The starting design was a 123-residue nanobody (VHH) directed at a bacterial toxin. Modeling could not place it reliably on the target, so none of its residues had dependable contacts.

Target sequence: MPAKGGGVRLTPRAEADLEEIWLYSFKTWSLEQADRYHTALVEAFRDLASGRKSGRAAEVRAGMFKYPVGSHMLYYRIAETGLIVIRILHRRMDVGLHL

Starting design: EVQLVESGGGVVQPGRSLRLSCAASGFLLHLFDMHWVRQAPGKGLEWIGNIYYNGGTNYNPSLKSLVTISRDDSTNTLYLQMNSLRAEDTAIYYCARSSFIVPPTDIGDFDYWGKGTLVTVSS

Predicted complex (target, then binder):
């Protein structure tokens, strides 16, 4: 089991984002690439929750942070229960329209 | 909507093997960590083990030699194989999904549960 750290939760929108990213990657590239990219996203969640990595303030919303992974930006908050992933948006998306 | 439906329970004789299934709908099973948990009559919940999103497995040390967790991504189905069943394995068996991707053993971290399937091991 991994070392105990803060938990990771995804909002329903972030779960949908995660699934859509996997499906797009699978359709566009391959199962192997889709799984590798999914792993990269999950490892980023773990690193952020544990404090091994830190994002920057997302000035669109107070208390929100952002962290890049591949072609996407993770938008998250930190709560008493741990990390909350709000959205996973492609880096070319207009953040104000999608948050 | 997320649903988990267990099946494959029933009455079995001691020493036999049994495979339980958990059909998942509303999400892609292999993107999340999935767990099996059981509750024997008059006892609390007992974690059996999990399969991580990447396919790795982890088991309750007391059950490790008796159980195997697997999944079939093409049918979105989780499995629990149980061998050498004993009377103390009589329980309601549940599958569950983690609401967190990190710790697998805190019961409060499961966001979706199936309704359970009863296994009775009767000599």
């Amino acid at each position: 089991m991994p070392a105990k750290g803060g938990g990771v939760r995804l909002t329903p929108r972030a779960e949908a984002d995660l699934e859509e990213i996997w499906l797009y990657s699978f359709k566009t590239w391959s199962l192997e690439q889709a799984d590798r990219y999914h792993t990269a996203l999950v490892e980023a969640f773990r690193d952020l929750a544990s404090g091994r990595k830190s994002g920057r303030a997302a000035e669109v919303r107070a208390g929100m942070f952002k962290y890049p992974v591949g072609s996407h930006m993770l938008y998250y908050r930190i709560a008493e229960t741990g990390l909350i992933v709000i959205r996973i948006l492609h880096r070319r998306m207009d953040v104000g329209l999608h948050l | 909507e997320v649903q988990l439906v267990e099946s494959g329970g029933g009455v079995v004789q001691p020493g036999r093997s049994l495979r339980l299934s958990c059909a998942a709908s509303g999400f892609l099973l292999h993107l999340f960590d999935m767990h099996w948990v059981r509750q024997a009559p008059g006892k609390g919940l007992e974690w059996i083990g999990n399969i991580y999103y990447n396919g790795g497995t982890n088991y309750n040390p007391s059950l490790k030699s008796l159980v195997t967790i697997s999944r079939d991504d093409s049918t979105n189905t989780l499995y629990l194989q149980m061998n050498s069943l004993r009377a103390e394995d009589t329980a309601i068996y549940y599958c569950a999904r983690s609401s967190f991707i990190v710790p697998p053993t805190d019961i409060g971290d499961f966001d979706y549960w199936g309704k359970g399937t009863l296994v009775t091991v009767s000599s």

All structures and binding effects here were computed, and only experiments could confirm them. Numbering runs sequentially along each chain rather than by an antibody scheme. Each design was made from, and compared with, the best one so far, called the current lead.

## Positions 31 and 100

Binder leucine 31 to valine in CDR1 was paired with phenylalanine 100 to isoleucine in CDR3. According to the prediction, the pair made the binder worse at holding the target. Both substitutions trimmed hydrophobic side chains, but without a reliable pose the loss could not be traced to either.

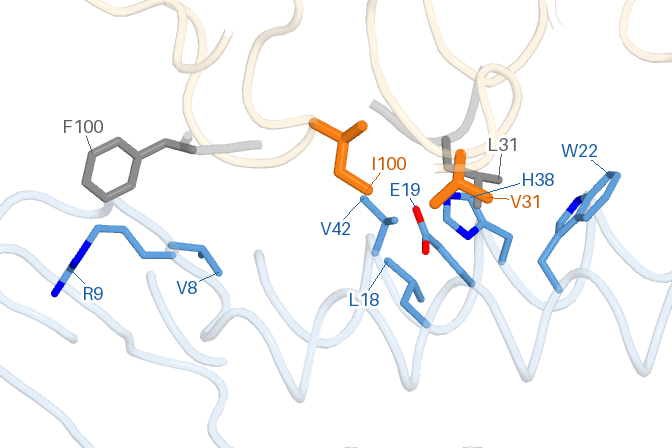
Leucine 31 to valine and phenylalanine 100 to isoleucine, with old side chains gray, new ones orange and target residues, including Val8, Trp22 and Val42, blue. Here and below, any dashes link polar atoms that lie close in one sampled model; the text goes by what most predictions agree on, which may be fewer bonds.

## Positions 30 and 102

This design combined binder histidine 30 to phenylalanine in CDR1 with valine 102 to threonine in CDR3. For this pair, the prediction was looser binding. One site became more hydrophobic and the other more polar, but the placement stayed too uncertain to offer an explanation.

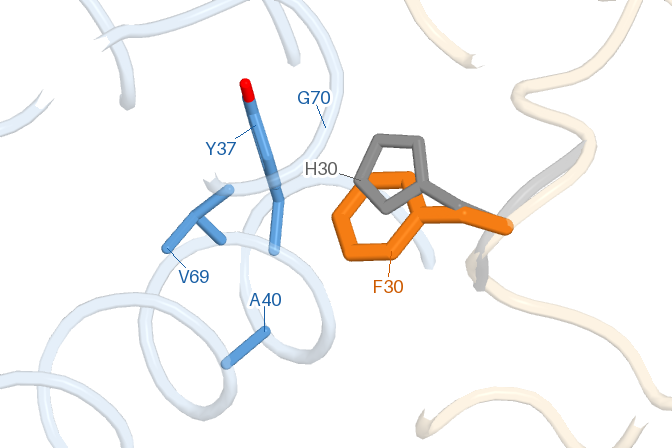
Histidine 30 to phenylalanine, with the old binder laid onto the new pose near target Tyr37, Ala40 and Val69.

## Position 31

Binder leucine 31 to glutamine put a polar amide in place of a hydrocarbon. Modeling suggested that the binder lost affinity. This hinted at a preference for a hydrophobic residue, though there were no trustworthy contacts to support it.

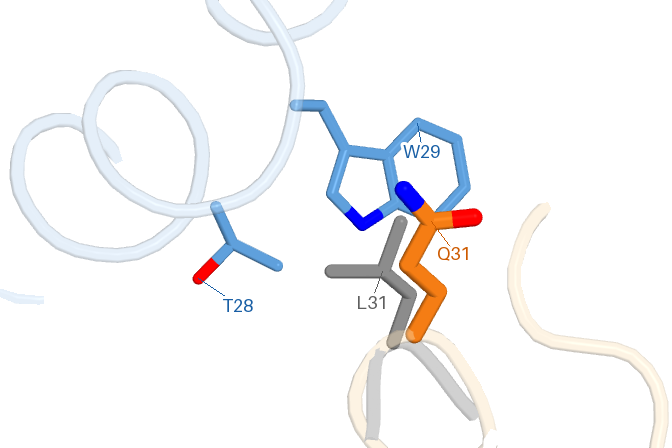
Leucine 31 to glutamine, with the old binder laid onto the new pose near target Thr28 and Trp29.

## Position 30

Binder histidine 30 to phenylalanine was next made alone. According to the prediction, it weakened the hold on the target. The new ring lacked histidine's hydrogen-bonding nitrogens, but the unsettled pose left their role unclear.

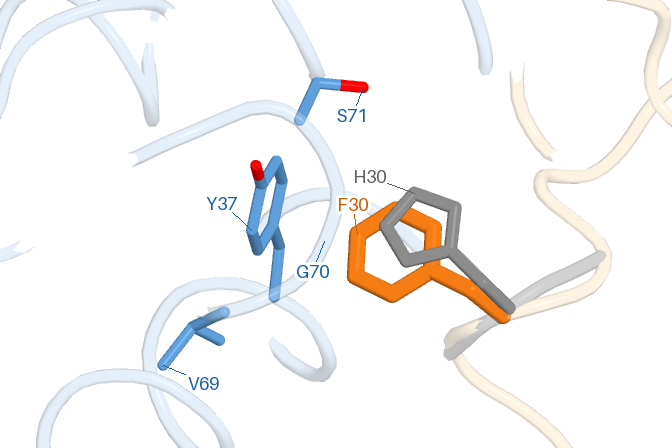
Histidine 30 to phenylalanine, with the old binder laid onto the new pose near target Tyr37, Val69 and Ser71.

## Positions 33 and 101

Binder aspartate 33 to tyrosine and isoleucine 101 to phenylalanine added aromatic rings to CDR1 and CDR3. This design was expected to bind more loosely. It too lacked a dependable pose to show why, and the starting design remained the current lead.

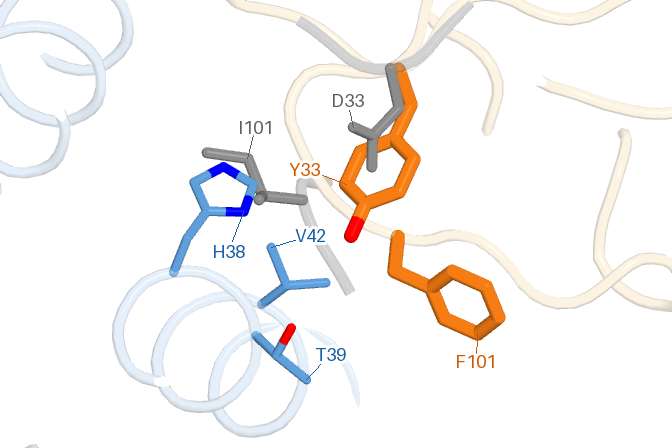
Aspartate 33 to tyrosine and isoleucine 101 to phenylalanine, with the old binder laid onto the new pose near target His38, Thr39 and Val42.

## Position 99

Binder serine 99 to leucine replaced a small polar side chain in CDR3. Modeling suggested that the binder gained affinity, and this design became the current lead. It now had a defined pose, with Leu99 against target Arg9, a strand residue. The longer side chain probably supplied a nonpolar surface for the arginine's hydrocarbon stem.

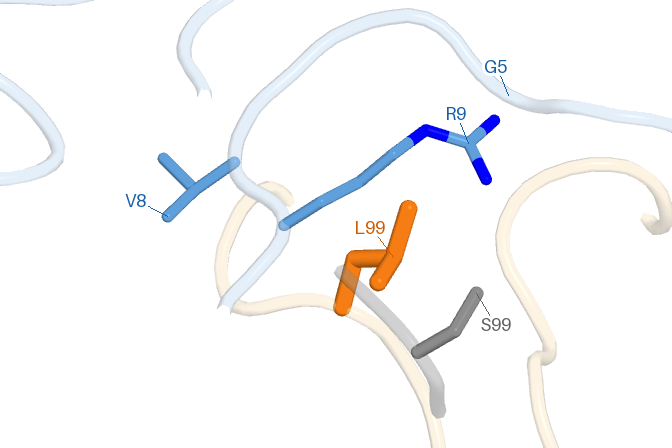
Serine 99 to leucine, with target Gly5, Val8 and Arg9.

## Positions 28 and 101

Binder leucine 28 to isoleucine accompanied isoleucine 101 to phenylalanine. Leu28, in CDR1, had rested on the target's helical Glu19, Trp22 and Leu23, and Ile101 on target Gly7. According to the prediction, the pair made the binder far better at holding the target, and both substitutions were carried forward.

The pose shifted. Ile28 kept the same neighbors and added a backbone hydrogen bond to Glu19, while Phe101 reached target Val8, Val42 and Arg46. Binder His30 and Tyr53 gained hydrogen bonds to target Asp35 and Glu43, respectively, and binder Phe100 formed a backbone-to-backbone bond with Val8. Binder Asp33 lost its salt bridge to Arg46. The ring may have helped by bridging strand and helix, but neither substitution could be credited alone.

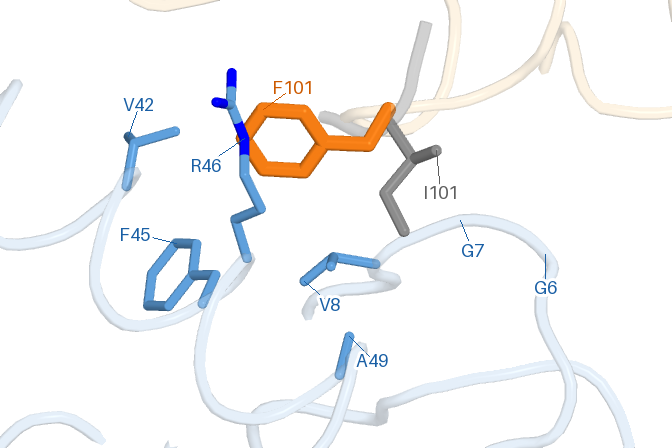
Isoleucine 101 to phenylalanine, with target Gly7, Val8, Val42, Phe45 and Arg46.

## Position 101, aspartate

Binder phenylalanine 101 to aspartate replaced the ring lying against target Val8, Val42 and Arg46. Here the prediction was much looser binding. Asp101 only grazed target Gly7 and formed no salt bridge with Arg46. Binder Phe100 gained packing against Val8, while binder Phe32 lost target Leu18. A short, charged side chain probably suited this largely nonpolar patch poorly.

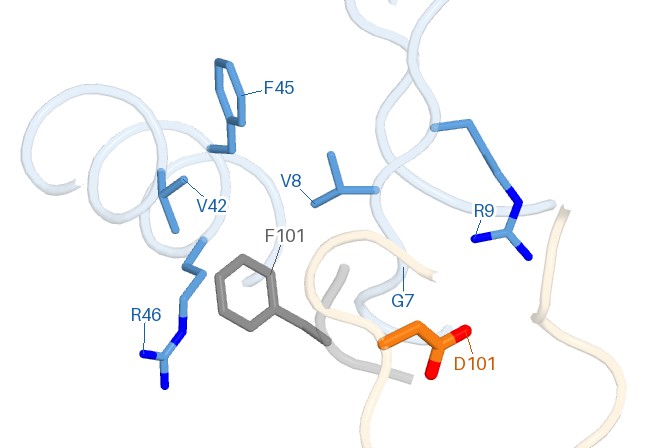
Phenylalanine 101 to aspartate, with target Gly7, Val8, Val42 and Arg46.

## Positions 28 and 102, two leucines

Binder isoleucine 28 to leucine came with valine 102 to leucine. Ile28 had contacted target Glu19, Trp22 and Leu23, whereas Val102 only brushed target Gly7. Modeling suggested that the binder lost a great deal of affinity.

Leu28 gave up Trp22 and the backbone bond to Glu19, and Leu102 found no lasting partner. The hydrogen bonds from binder His30, Tyr53 and Phe100 also vanished. Altered branching at position 28 may have unsettled the interface, although position 102 could have contributed.

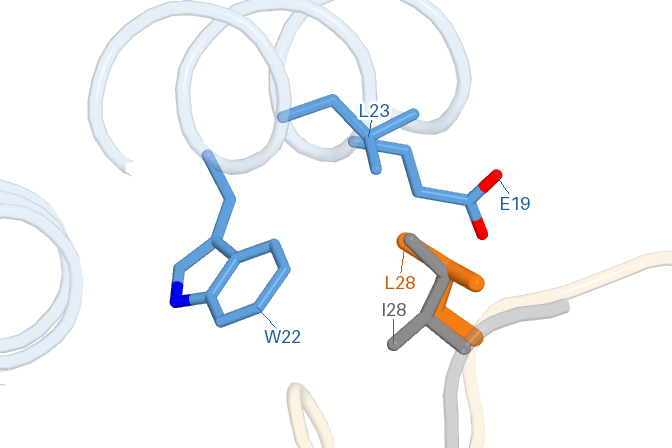
Isoleucine 28 to leucine, with target Glu19, Trp22 and Leu23.

## Position 100

Binder phenylalanine 100 to leucine changed a residue nestled against target Leu10, Val42 and Phe45. According to the prediction, the binder became worse at holding the target. Leu100 preserved the backbone bond with target Val8 but packed only against that residue, and binder Phe32 lost target Leu18. Leucine was probably too small to span the hydrophobic surface that the ring had covered.

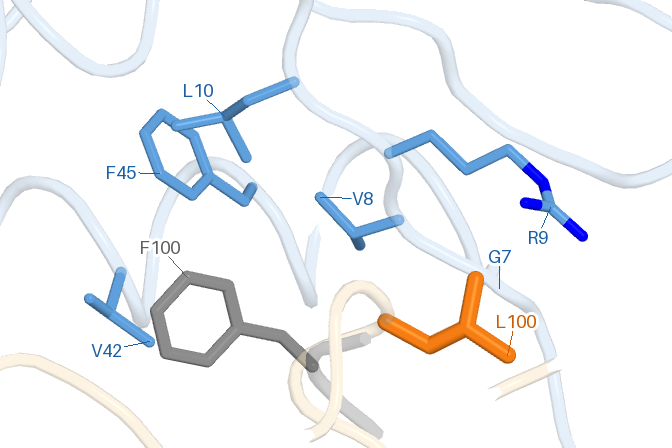
Phenylalanine 100 to leucine, with target Val8, Leu10, Val42 and Phe45.

## Positions 28 and 101, two aromatics

Binder isoleucine 28 to phenylalanine was combined with phenylalanine 101 to tyrosine. Ile28 had touched target Glu19, Trp22 and Leu23, and Phe101 target Val8, Val42 and Arg46. For this pair, far looser binding was predicted. The binder could no longer be placed reliably, so crowding from the two larger side chains was only a possible explanation.

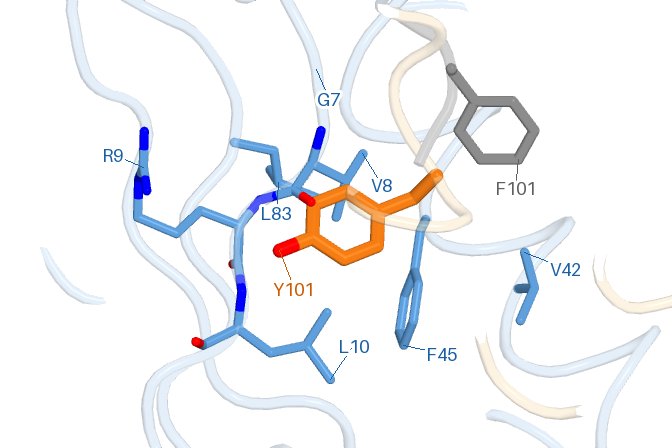
Phenylalanine 101 to tyrosine, with the variant laid onto the earlier pose near target Val8, Leu10, Val42 and Phe45.

## Position 101, tyrosine

Binder phenylalanine 101 to tyrosine, made alone, added a hydroxyl to the ring contacting target Val8, Val42 and Arg46. Modeling suggested that the binder lost affinity. Tyr101 kept just a glancing contact with Arg46. Binder Tyr53 and Phe100 lost their hydrogen bonds, and binder Phe32 left target Leu18. The site apparently could not accommodate the hydroxyl's bulk or polarity.

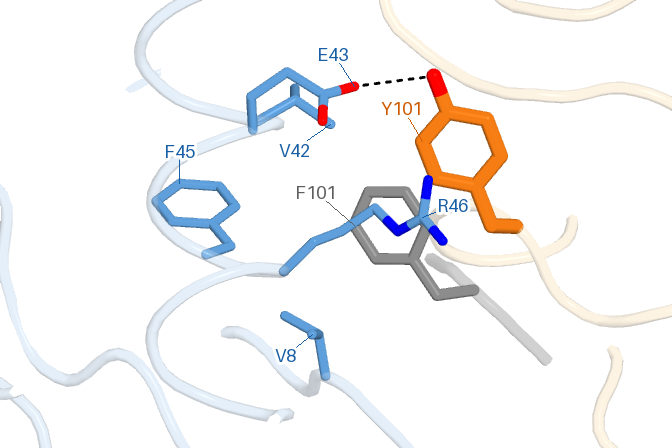
Phenylalanine 101 to tyrosine, with target Val8, Val42, Glu43 and Arg46.

## Position 32

Binder phenylalanine 32 to tyrosine altered a CDR1 ring resting on target Leu18 and Glu19. According to the prediction, the binder was about as good at holding the target as before, so the current lead stayed. Tyr32 packed against Glu19 and hydrogen-bonded to it, while binder Phe100 took over the Leu18 contact. These exchanges may have roughly canceled out.

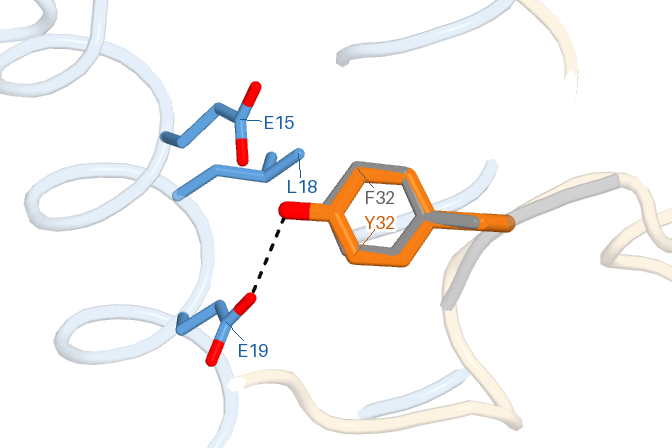
Phenylalanine 32 to tyrosine, with target Glu15, Leu18 and Glu19.

## Positions 32 and 101

Binder phenylalanine 32 to leucine was paired with phenylalanine 101 to arginine. The first ring had covered target Leu18 and Glu19, the second target Val8, Val42 and Arg46. Modeling suggested a large loss of affinity. No dependable pose remained to explain it, though removing two rings and bringing positive charge toward Arg46 were plausible causes.

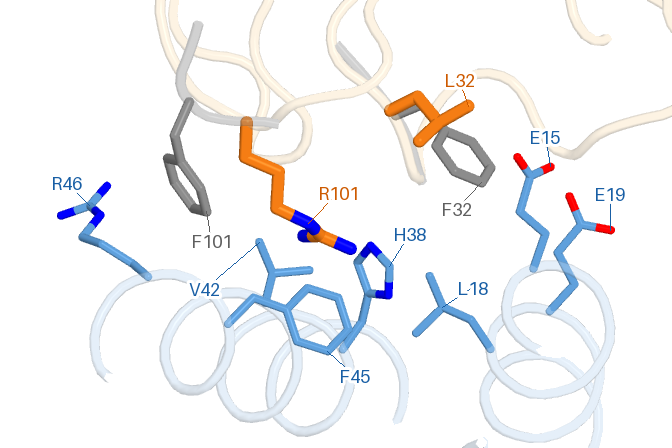
Phenylalanine 32 to leucine and phenylalanine 101 to arginine, with the variant laid onto the earlier pose near target Leu18, Glu19, Val42 and Arg46.

## Position 28, histidine

Binder isoleucine 28 to histidine put a polar ring where isoleucine had met target Glu19, Trp22 and Leu23. According to the prediction, this weakened the binder's hold. His28 kept the backbone bond to Glu19 and added a second hydrogen bond to it, but packed only against Trp22. The extra bond apparently did not repay the lost packing.

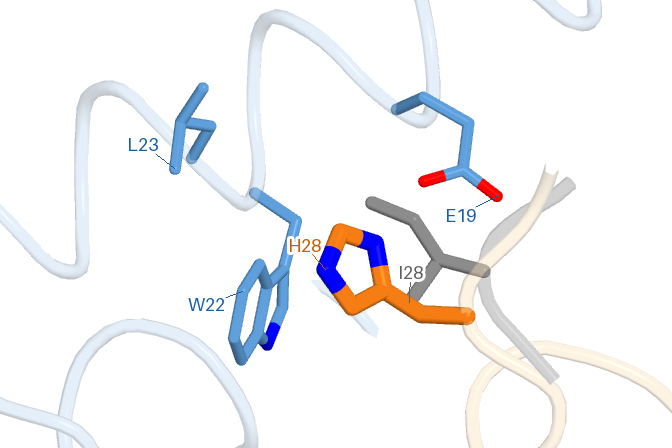
Isoleucine 28 to histidine, with target Glu19, Trp22 and Leu23.

## Positions 28 and 102, leucine and serine

Binder isoleucine 28 to leucine was joined by valine 102 to serine. Ile28 had sat on target Glu19, Trp22 and Leu23, with Val102 just reaching target Gly7. This combination was expected to bind more loosely.

In a shifted pose, Leu28 kept all three neighbors but not the backbone bond, and Ser102 made no consistent contact. Binder Leu99 gained target Val8, while binder His30, Tyr53 and Phe100 lost their hydrogen bonds. Both designs that restored Leu28 lost these same bonds, suggesting that isoleucine helped position the binder, though neither isolated its effect.

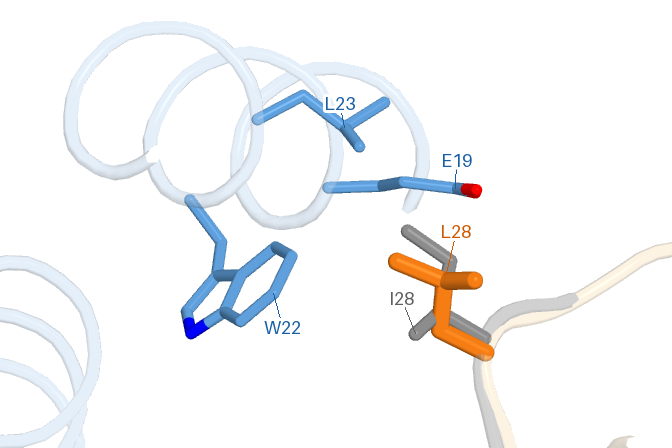
Isoleucine 28 to leucine, beside target Glu19, Trp22 and Leu23.

## Position 28, arginine

Binder isoleucine 28 to arginine placed a positive charge at the contact with target Glu19, Trp22 and Leu23. Modeling suggested that the binder lost affinity. Arg28 kept the backbone bond and formed a salt bridge with Glu19, but its packing shrank to Trp22, and binder His30 lost its bond to target Asp35. As with histidine, a polar interaction seemed worth less than a close nonpolar fit.

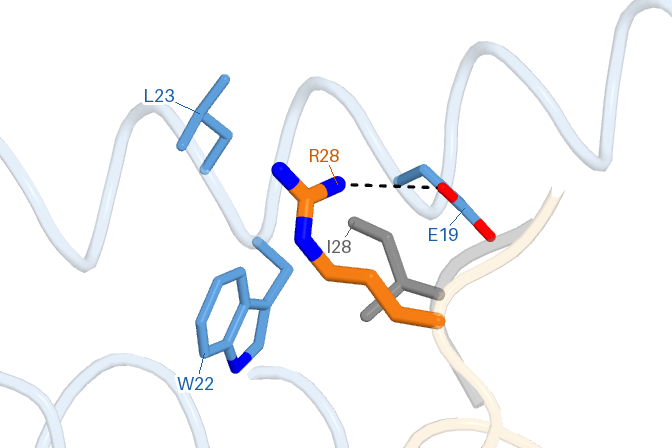
Isoleucine 28 to arginine, with target Glu19, Trp22 and Leu23.

## Position 99, tyrosine

Binder leucine 99 to tyrosine changed the residue lying against target Arg9. According to the prediction, the binder became better at holding the target, making this design the current lead. Tyr99 had the same partner, so the contacts alone did not explain the gain. An aromatic ring can stack against arginine's flat, charged end, which may have improved the pairing.

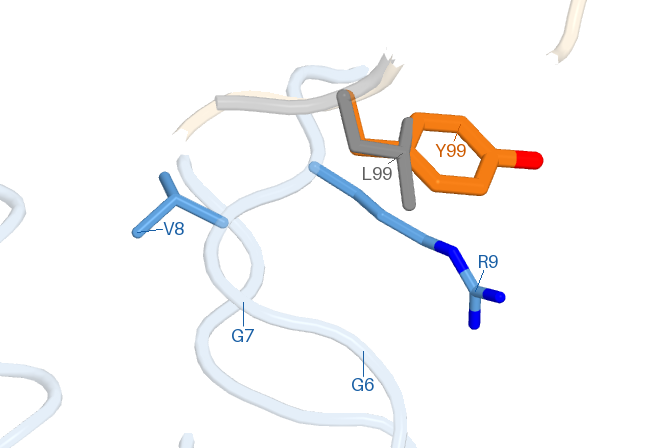
Leucine 99 to tyrosine, with target Gly6, Gly7, Val8 and Arg9.

## Position 109

Binder aspartate 109 to tyrosine replaced a CDR3 residue that had formed a salt bridge with target Arg9. For this substitution the prediction was tighter binding, and it was kept. Tyr109 gave up the bridge and settled against Gly6 in a target loop. Salt bridges exposed to water often contribute little, so covering the glycine backbone may have been worth more.

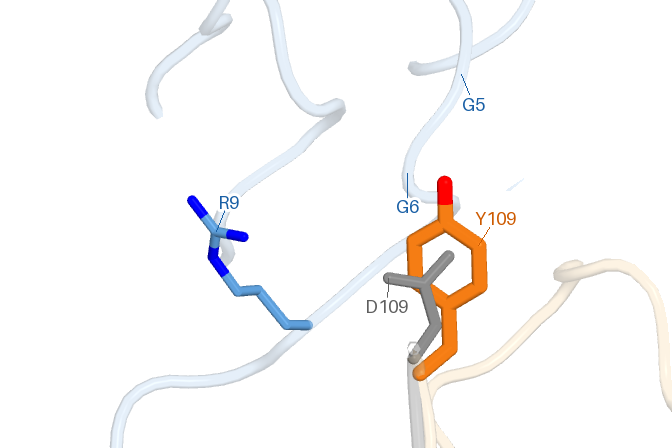
Aspartate 109 to tyrosine, with target Gly5, Gly6 and Arg9.

## The final design and the target's preferences

The best design differed from the start by leucine 28 to isoleucine, serine 99 to tyrosine, isoleucine 101 to phenylalanine and aspartate 109 to tyrosine. It was predicted to bind far better than the start, with a confidently modeled interface.

Final design: EVQLVESGGGVVQPGRSLRLSCAASGFILHLFDMHWVRQAPGKGLEWIGNIYYNGGTNYNPSLKSLVTISRDDSTNTLYLQMNSLRAEDTAIYYCARSYFFVPPTDIGYFDYWGKGTLVTVSS

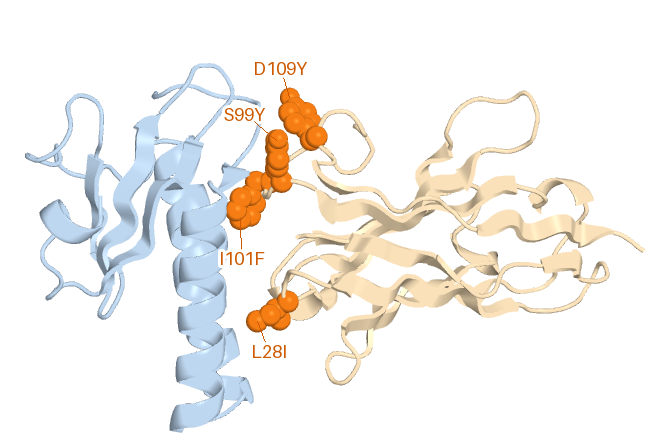
The whole final complex, with the target pale blue, the binder pale orange and the side chains that differ from the start as orange spheres.

The predictions favored a binder whose CDR1 covered the target's helical surface around Glu19 and Trp22. Isoleucine did best at binder position 28, combining nonpolar packing with a backbone hydrogen bond. Nearby, binder His30 bonded to target Asp35, binder Leu31 lay against target Glu19, Trp22 and His38, and position 32 accepted phenylalanine or tyrosine. Further polar contacts linked binder Tyr53 to target Glu43 and binder Arg97 to target Glu15, although binder Asp111 left a like charge close to Glu15.

In CDR3, the predictions favored aromatic side chains: phenylalanines at 100 and 101 for the hydrophobic patch of target Val8, Leu10, Val42 and Phe45, and tyrosines at 99 and 109 for target Arg9 and Gly6. They argued against shrinking binder position 100 to leucine, adding a charge or even a hydroxyl at 101, and trading the packing at 28 for extra polar bonds.